# Designing an antibody Fv against a DUF4242 domain-containing protein

The target is a bacterial DUF4242 domain-containing protein.

Target sequence: MHRYMVVRTFPAGALAGLDAAGKKAVNKCNSTHNVKWVYSYANADKTKTFCIYEGPNEQAIRDAAASNKIPVDDIIEIPVVLKPK

Starting Fv, with each chain numbered sequentially: VH: DVQLQESGPSLVKPSQTLSLTCSVTGDSKKSQLWSWIRKFPGNRLEYMGYVLRSGKSYYNPSLKSRISITRDTSKNQYYLDLNSVTTEDTATYYCANEIKGYWGQGTLVTVSA VL: DIVLTQSPATLSVTPGNSVSLSCRASQSVSFFFHWYQQKSHESPRLLIKFISSLVSGIPSRFSGSGSGTDFTLSINSVETEDFGMYFCQQNFGGISTFGGGTKLEIK

Predicted structure:
């Protein structure tokens, strides 16, 4: 399992409709690809997201995103952790 | 610009296999999902399934074991095979990437003896 | 299967007037809800994605609203080029479905 960051752009207001049912559906879809959504960061108006996933390889991350029908700007493998201490 | 074009027979006899090809040009961003969707007489749309660039396919349960959607990424071609067709499979068939809003022009396939 | 029910089946309007088209889902589809237009002899055209987000190049007279199970497409001051079929679509967790369509025609 490897760690990836997915960058996404959403139109303003689009993510306001994402609810618990939607998150459950995303997690269920991801699991069929052996992909785990860990957490996401977003800018203030939620037009840009930076989502952390674990998966077996980059193609699995792409497969999961495509199957969820959500946008992808970029996928970056991020195996290195830099700690302040 | 991304262009999609469906090709294949316009007439198929009952019990035969309907085989269509979607040819894609101008997709420099290498889209990850391609779908087949059909429109019946009377304007009803049915999502048939999709294939991922990885080769994995997902199908509408209503079509179950009759359908196969495959791809050849080296040719940028995506294929639909629908087995054991009946007159109820008469429809206009589209290939699409509905996430990005790309649709082919559609091809009418008539199933008739 | 998630059923999308569109109403009305046909809507007659004089150009310049405003209309609203309804789509109801049999269960919540979260934000995985989109609107298409299809004119005679053309392929479907994506108008609105994620409930309310206008696709680039689509005129601002189109707007979408709603949440969960009840969704509306509004056209402010209908133009002659707007006549045709309108379909709602959900792609919530798996195989997508479409509504039965609303035909927008000149009154």
């Amino acid at each position: 399992m490897h760690r990836y960051m997915v960058v996404r752009t959403f139109p303003a207001g689009a993510l306001a409709g994402l609810d618990a049912a939607g998150k459950k559906a995303v997690n269920k879809c991801n699991s069929t690809h052996n992909v785990k959504w860990v957490y996401s960061y977003a800018n203030a108006d939620k037009t840009k997201t930076f989502c952390i996933y674990e998966g077996p390889n980059e193609q699995a991350i792409r497969d999961a995103a495509a199957s969820n029908k959500i946008p992808v700007d970029d996928i970056i493998e991020i195996p290195v952790v830099l700690k302040p201490k | 610009d991304v262009q999609l074009q469906e090709s294949g027979p316009s007439l198929v006899k009952p019990s035969q296999t309907l085989s269509l090809t979607c040819s894609v040009t101008g997709d420099s961003k290498k889209s990850q999902l391609w779908s087949w969707i059909r429109k019946f007489p009377g304007n009803r749309l049915e999502y048939m399934g999709y294939v991922l660039r990885s080769g994995k396919s997902y199908y509408n349960p209503s079509l179950k074991s009759r359908i196969s959607i495959t791809r050849d990424t080296s040719k940028n071609q995506y294929y639909l095979d629908l087995n054991s067709v009946t007159t109820e499979d008469t429809a206009t068939y589209y290939c699409a990437n509905e996430i990005k809003g790309y649709w082919g022009q559609g091809t009418l396939v008539t199933v008739s003896a | 299967d998630i059923v999308l029910t569109q109403s009305p089946a046909t809507l007659s309007v004089t150009p310049g007037n405003s209309v609203s088209l309804s789509c109801r889902a049999s269960q919540s589809v979260s934000f995985f809800f989109h609107w298409y237009q299809q004119k005679s002899h053309e392929s479907p055209r994506l108008l609105i994605k994620f409930i309310s987000s206008l696709v680039s190049g689509i005129p601002s007279r189109f707007s979408g609203s709603g949440s969960g199970t009840d969704f509306t497409l509004s056209i402010n001051s209908v133009e002659t080029e707007d006549f045709g079929m309108y379909f709602c679509q959900q792609n919530f967790g798996g195989i997508s479905t479409f509504g039965g369509g609303t035909k927008l025609e000149i009154k």

Every structure and outcome here is a computational prediction, and none comes from a binding experiment.

## 1. Light-chain Asn91 to Asp

What happens when an amide in CDR-L3 becomes an acid of the same size?

Prediction: The swap scores above the starting design and becomes the incumbent. Asn91 rests against target Lys69, and Asp keeps that contact while adding a salt bridge. Light-chain Phe32 loses its contact with target Ile70, but pairing the lysine's positive charge plausibly outweighs that loss.

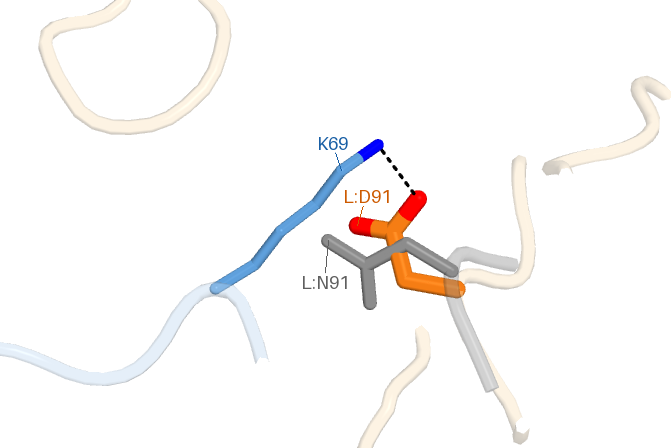
Light-chain Asn91 to Asp, with the old side chain in gray, the new one in orange and target Lys69 in blue. Dashes in these pictures mark polar contacts in a single prediction; the text counts only contacts that most of the models share.

## 2. Heavy-chain Leu52 to Phe

How does an aromatic ring fare in place of this CDR-H2 leucine?

Prediction: The modelled interface deteriorates sharply, and Leu stays. Leu52 lies against target Asp63, while Phe also reaches target His33, Ala66 and Ser67. However, heavy-chain Tyr50 loses its hydrogen bond and packing with target Ser67, and light-chain Phe31 loses target Phe10. The ring seems to make its new contacts by crowding a well-placed neighbour.

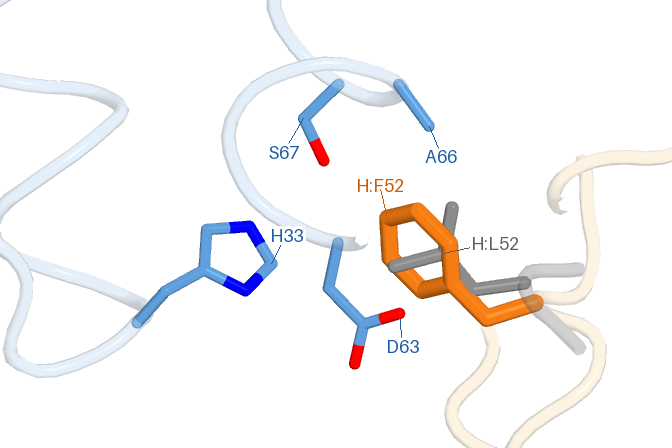
Heavy-chain Leu52 to Phe, with target His33, Asp63, Ala66 and Ser67.

## 3. Heavy-chain Leu52 to Trp

What about an indole at the same position?

Prediction: Trp scores far below the incumbent and is dropped. The complex cannot be modelled reliably, so there is nothing to compare with leucine's contact at target Asp63. Excess bulk is a reasonable inference, given the result with Phe.

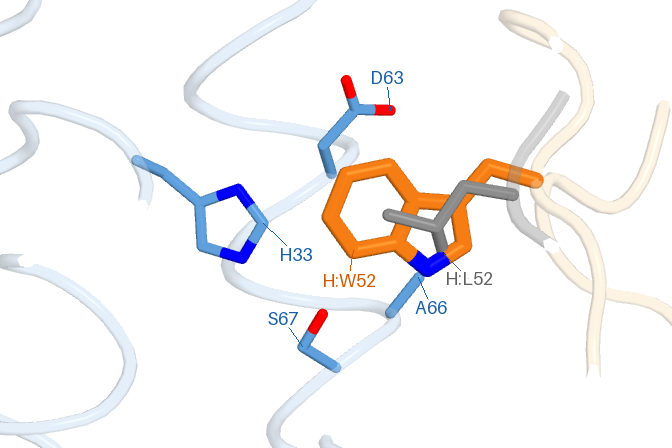
Heavy-chain Leu52 to Trp, with target His33, Asp63, Ala66 and Ser67.

## 4. Heavy-chain Glu98 to Tyr

What follows if a CDR-H3 acid gives way to a neutral aromatic residue?

Prediction: The swap is predicted to weaken binding, so Glu remains. Glu98 forms a salt bridge with target Lys69, which Tyr only grazes. Heavy-chain Tyr47 also loses its hydrogen bond to that lysine, and light-chain Phe32 loses target Val26. The missing charge is the likeliest cause, since a neutral hydroxyl is a poor substitute for a carboxylate beside lysine.

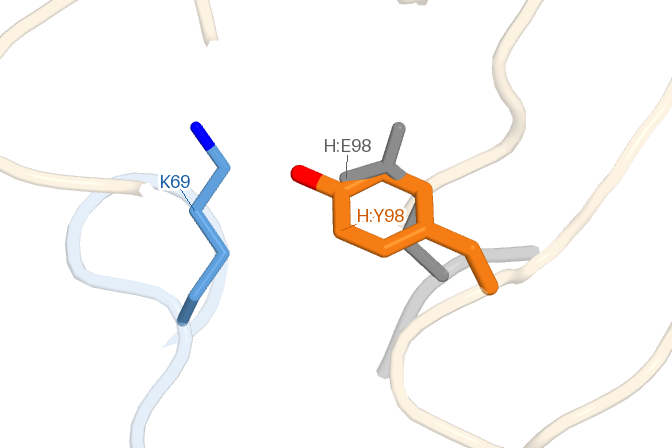
Heavy-chain Glu98 to Tyr, with target Lys69.

## 5. Heavy-chain Tyr58 to Thr

Does it matter whether this CDR-H2 hydroxyl sits on a ring or a short side chain?

Prediction: Thr scores about level with the incumbent, which keeps Tyr. Tyr58 leans on target His33, whereas Thr finds no consistent partner. The hydrogen bond from heavy-chain Gln32 to target Gln59 also disappears. Apparently these interactions contribute little.

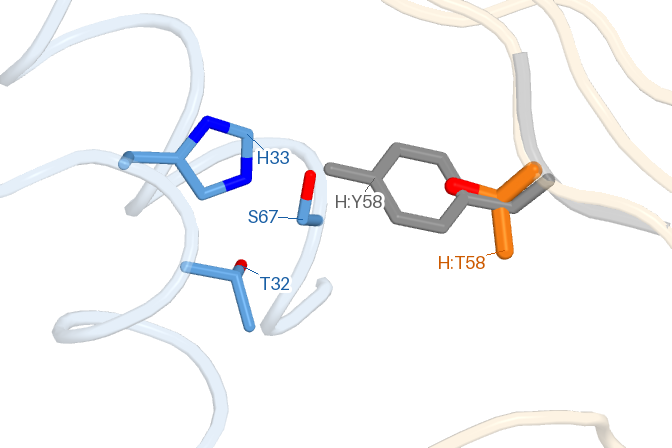
Heavy-chain Tyr58 to Thr, with target Thr32, His33 and Ser67.

## 6. Light-chain Phe31 to Met

How does a flexible hydrophobic side chain compare with a rigid one in CDR-L1?

Prediction: The modelled interface improves, and Met31 joins Asp91 in the incumbent. Like Phe, Met nestles among target Phe10, Leu15, Gly17 and Leu18, with a hydrogen bond between its backbone and that of Gly17. Contact with target Ala14 drops out in this comparison. Nearby, light-chain Phe50 gains contact with target Pro11, and light-chain Ser53 gains a hydrogen bond to the backbone of target Ala12. Methionine may mould itself to this nonpolar patch and let the adjacent loop settle.

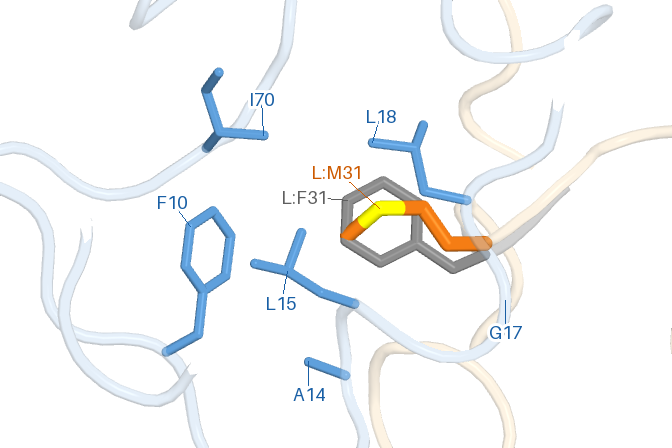
Light-chain Phe31 to Met, with target Phe10, Ala14, Leu15, Gly17, Leu18 and Ile70.

## 7. Light-chain Asp91 to Asn

With Met31 in place, what does restoring the original CDR-L3 amide do?

Prediction: The reversal scores below the incumbent, and Asp is retained. Asn still touches target Lys69 but cannot form the salt bridge, while light-chain Phe32 regains target Ile70. This mirrors step 1 and supports the inference that the charge is worth more than that hydrophobic contact.

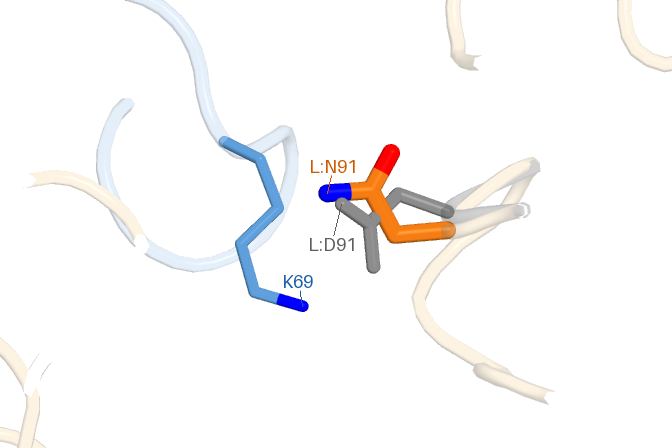
Light-chain Asp91 to Asn, with target Lys69.

## 8. Light-chain Ser52 to Thr

What is the effect of an extra methyl group in CDR-L2?

Prediction: It is predicted to be tolerated without a clear gain, so Ser stays. Ser52 only brushes target Gly13, and Thr brushes target Ala12 as well. The position seems too peripheral for so small a change to register.

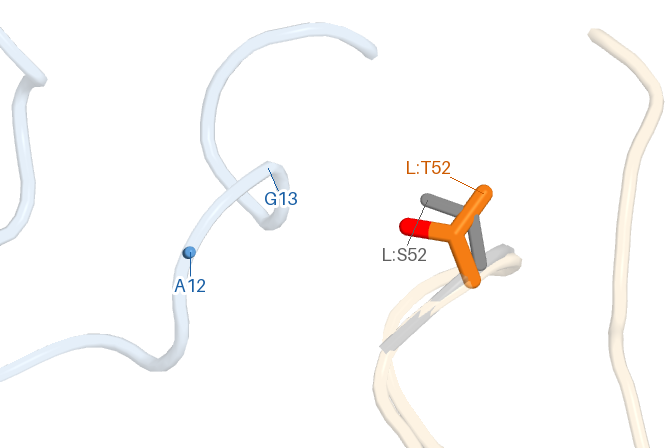
Light-chain Ser52 to Thr, with target Ala12 and Gly13.

## 9. Light-chain Phe92 to Ile

What if a CDR-L3 ring becomes a branched aliphatic side chain?

Prediction: The swap is predicted to be advantageous, and Ile92 enters the incumbent. Phe spreads over target Ala21, Gly22 and Ala25 on a helix, while Ile holds only Ala25. The backbone of light-chain Gly94 gains a hydrogen bond to target Lys69, and light-chain Asp91 loses its salt bridge to that lysine. These mixed changes do not clearly explain the gain, though a smaller side chain may let the loop sit more comfortably.

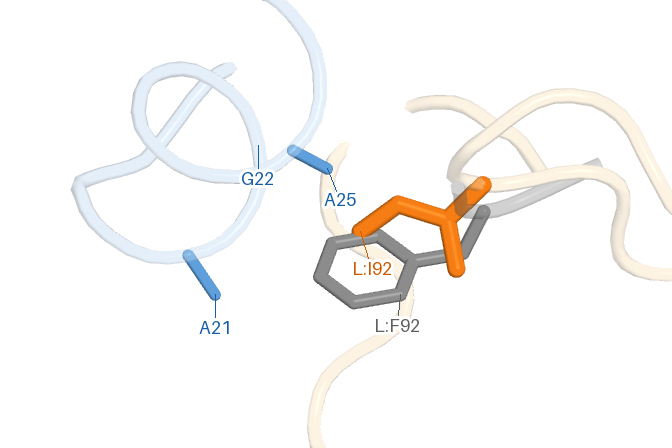
Light-chain Phe92 to Ile, with target Ala21, Gly22 and Ala25.

## 10. Light-chain Phe32 to Ser

How does a small polar residue fare at this CDR-L1 position?

Prediction: Ser is predicted to be damaging, and the incumbent keeps Phe. The ring lies against target Val26 and Ile70, whereas Ser makes no lasting contact. Heavy-chain Gln32 picks up target Arg62, but that probably cannot repay the cost of uncovering nonpolar surface.

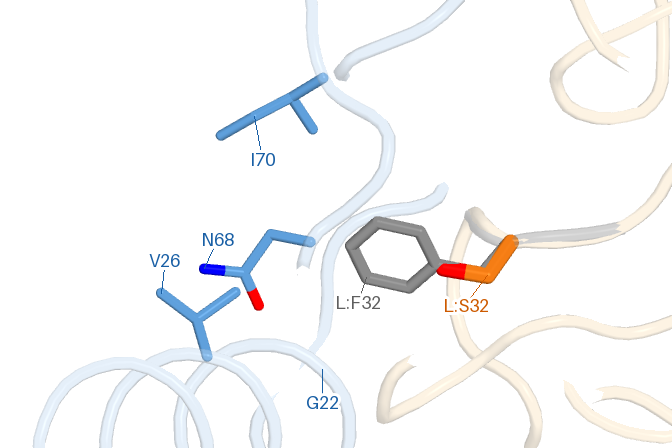
Light-chain Phe32 to Ser, with target Gly22, Val26, Asn68 and Ile70.

## 11. Heavy-chain Leu52 to Ala

What happens when this CDR-H2 side chain shrinks to a methyl group?

Prediction: The modelled interface deteriorates, so Leu is kept. Ala scarcely reaches target Asp63, against which Leu rests, and heavy-chain Lys56 loses its salt bridge to the same aspartate. Together with the Phe and Trp results, this suggests a space that suits a medium-sized side chain, with overfilling costlier than underfilling.

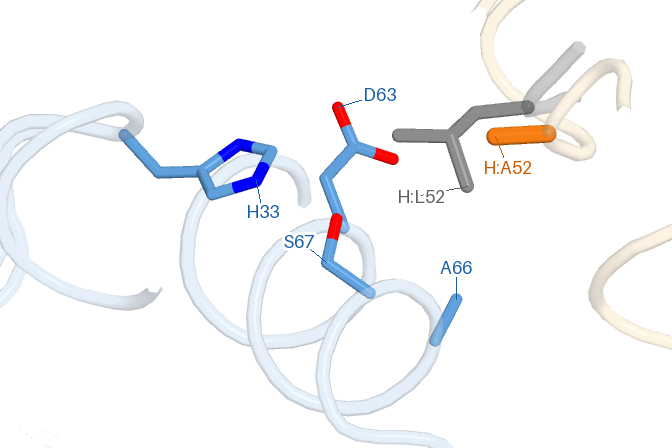
Heavy-chain Leu52 to Ala, with target His33, Asp63, Ala66 and Ser67.

## 12. Light-chain Ser96 to Pro

How does CDR-L3 respond to a more constrained backbone?

Prediction: Pro scores about the same as the incumbent and is not adopted. Either residue makes only glancing contact with target Lys69. The lysine loses its hydrogen bonds to heavy-chain Tyr47 and the backbone of light-chain Gly94. Those bonds may be worth little, or proline's rigidity may offset their loss.

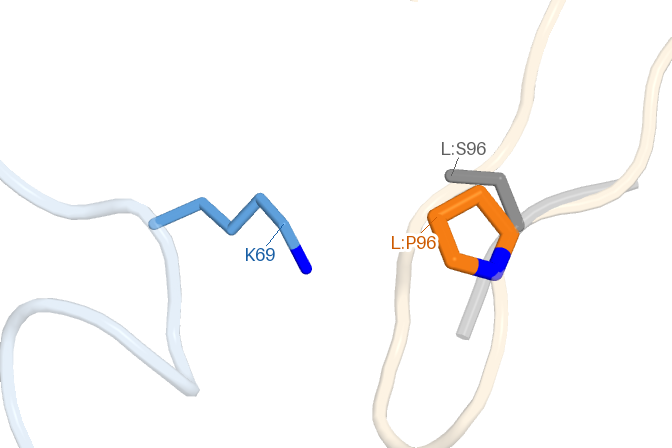
Light-chain Ser96 to Pro, with target Lys69.

## 13. Heavy-chain Ser54 to Ala

What does removing a hydroxyl from CDR-H2 do?

Prediction: Predicted binding is essentially unchanged, and Ser remains. Ala keeps the contact with target Gln59 but gives up the hydrogen bond to target Asp63, which also loses its salt bridge with heavy-chain Lys56. In exchange, Lys56 hydrogen-bonds to the backbone of target Thr32, heavy-chain Tyr58 hydrogen-bonds to target His33, and heavy-chain Gln32 meets target Arg62. This polar network appears able to compensate by changing partners.

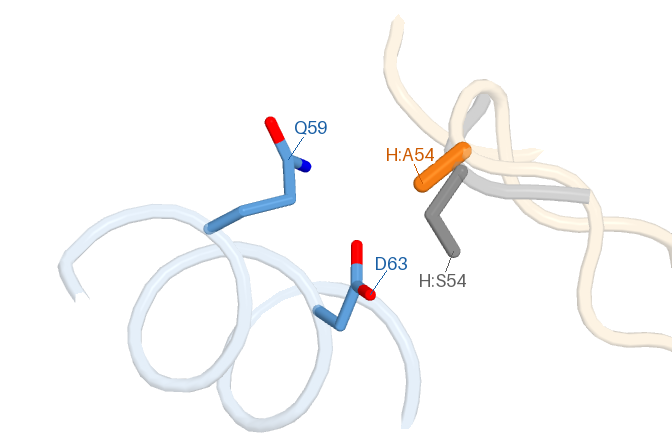
Heavy-chain Ser54 to Ala, with target Gln59 and Asp63.

## 14. Heavy-chain Tyr58 to His

How does an imidazole compare with a phenol in CDR-H2?

Prediction: The swap is predicted to be tolerated, with no real advantage, and the incumbent stands. Tyr sits against target His33, while the new histidine merely skims target Thr32, His33 and Ser67. As in step 5, close packing here seems dispensable.

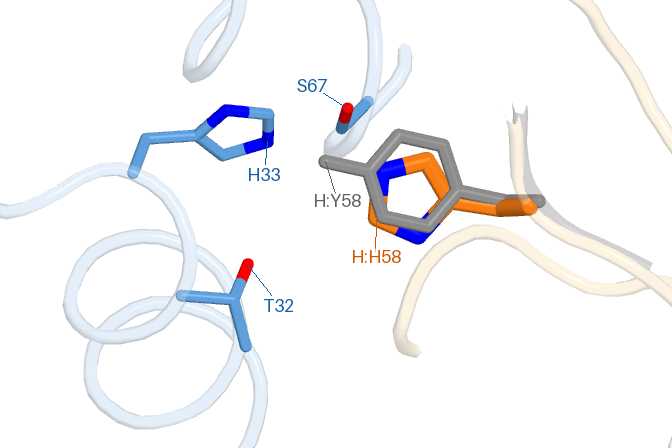
Heavy-chain Tyr58 to His, with target Thr32, His33 and Ser67.

## 15. Light-chain Ser53 to Gly

What if this CDR-L2 position has no side chain?

Prediction: The modelled interface holds about steady, and Ser is retained. Ser53 contacts target Pro11 and hydrogen-bonds to the backbone of target Ala12. Gly loses the bond and hardly meets the proline. Meanwhile, light-chain Lys49 gains target Pro11, light-chain Phe50 gains target Pro71, and heavy-chain Gln32 gains target Arg62, which may make up the difference.

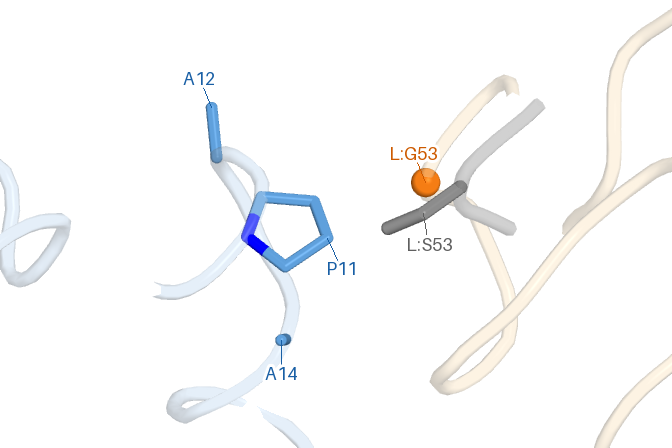
Light-chain Ser53 to Gly, with target Pro11, Ala12 and Ala14.

## The resulting design

The best design carries three light-chain swaps: Asn91 to Asp, Phe31 to Met and Phe92 to Ile. It scores far above the starting design, and its interface is predicted with confidence.

Final Fv: VH: DVQLQESGPSLVKPSQTLSLTCSVTGDSKKSQLWSWIRKFPGNRLEYMGYVLRSGKSYYNPSLKSRISITRDTSKNQYYLDLNSVTTEDTATYYCANEIKGYWGQGTLVTVSA VL: DIVLTQSPATLSVTPGNSVSLSCRASQSVSMFFHWYQQKSHESPRLLIKFISSLVSGIPSRFSGSGSGTDFTLSINSVETEDFGMYFCQQDIGGISTFGGGTKLEIK

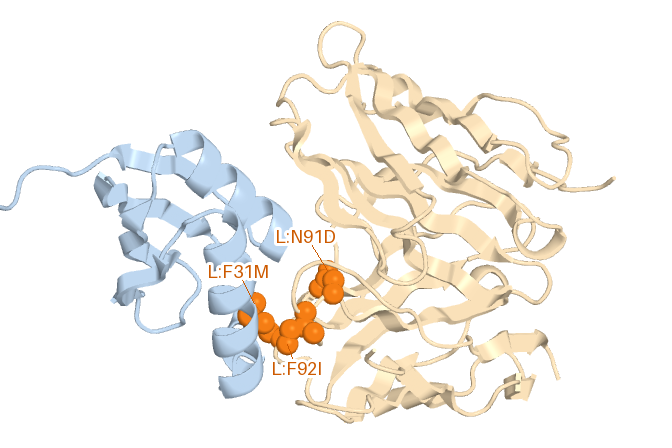
The whole final complex, with the target in pale blue, the binder in pale orange and the side chains that differ from the start as orange spheres.

## What does this target want from a binder?

The predictions favor negative charge around target Lys69. Heavy-chain Glu98 supplies a salt bridge, while heavy-chain Leu33 and Ile99 flank the lysine. Asp is preferred to Asn at light-chain position 91, although both comparisons precede Ile92, and the final model shows Asp91 touching the lysine without a salt bridge.

On the target's nonpolar surfaces, they favor hydrophobic light-chain residues whose shape suits the site. Met31 fits the patch around target Phe10, Leu15 and Leu18, Phe32 covers target Val26 and Ile70, and Ile92 meets target Ala25. At positions 31 and 92, these non-aromatic side chains score above Phe.

Against the helix bearing target Asp63, they favor a medium-sized residue, Leu, at heavy-chain position 52, leaving heavy-chain Tyr50 room to engage target Ser67. Heavy-chain positions 54 and 58 and light-chain positions 52, 53 and 96 tolerate the individual swaps tried, without clear benefit.

The predictions argue most strongly against large aromatics at heavy-chain position 52. They also disfavor trimming that leucine to Ala, replacing the acids near target Lys69 with the neutral residues tried, and exchanging light-chain Phe32 for a small polar side chain.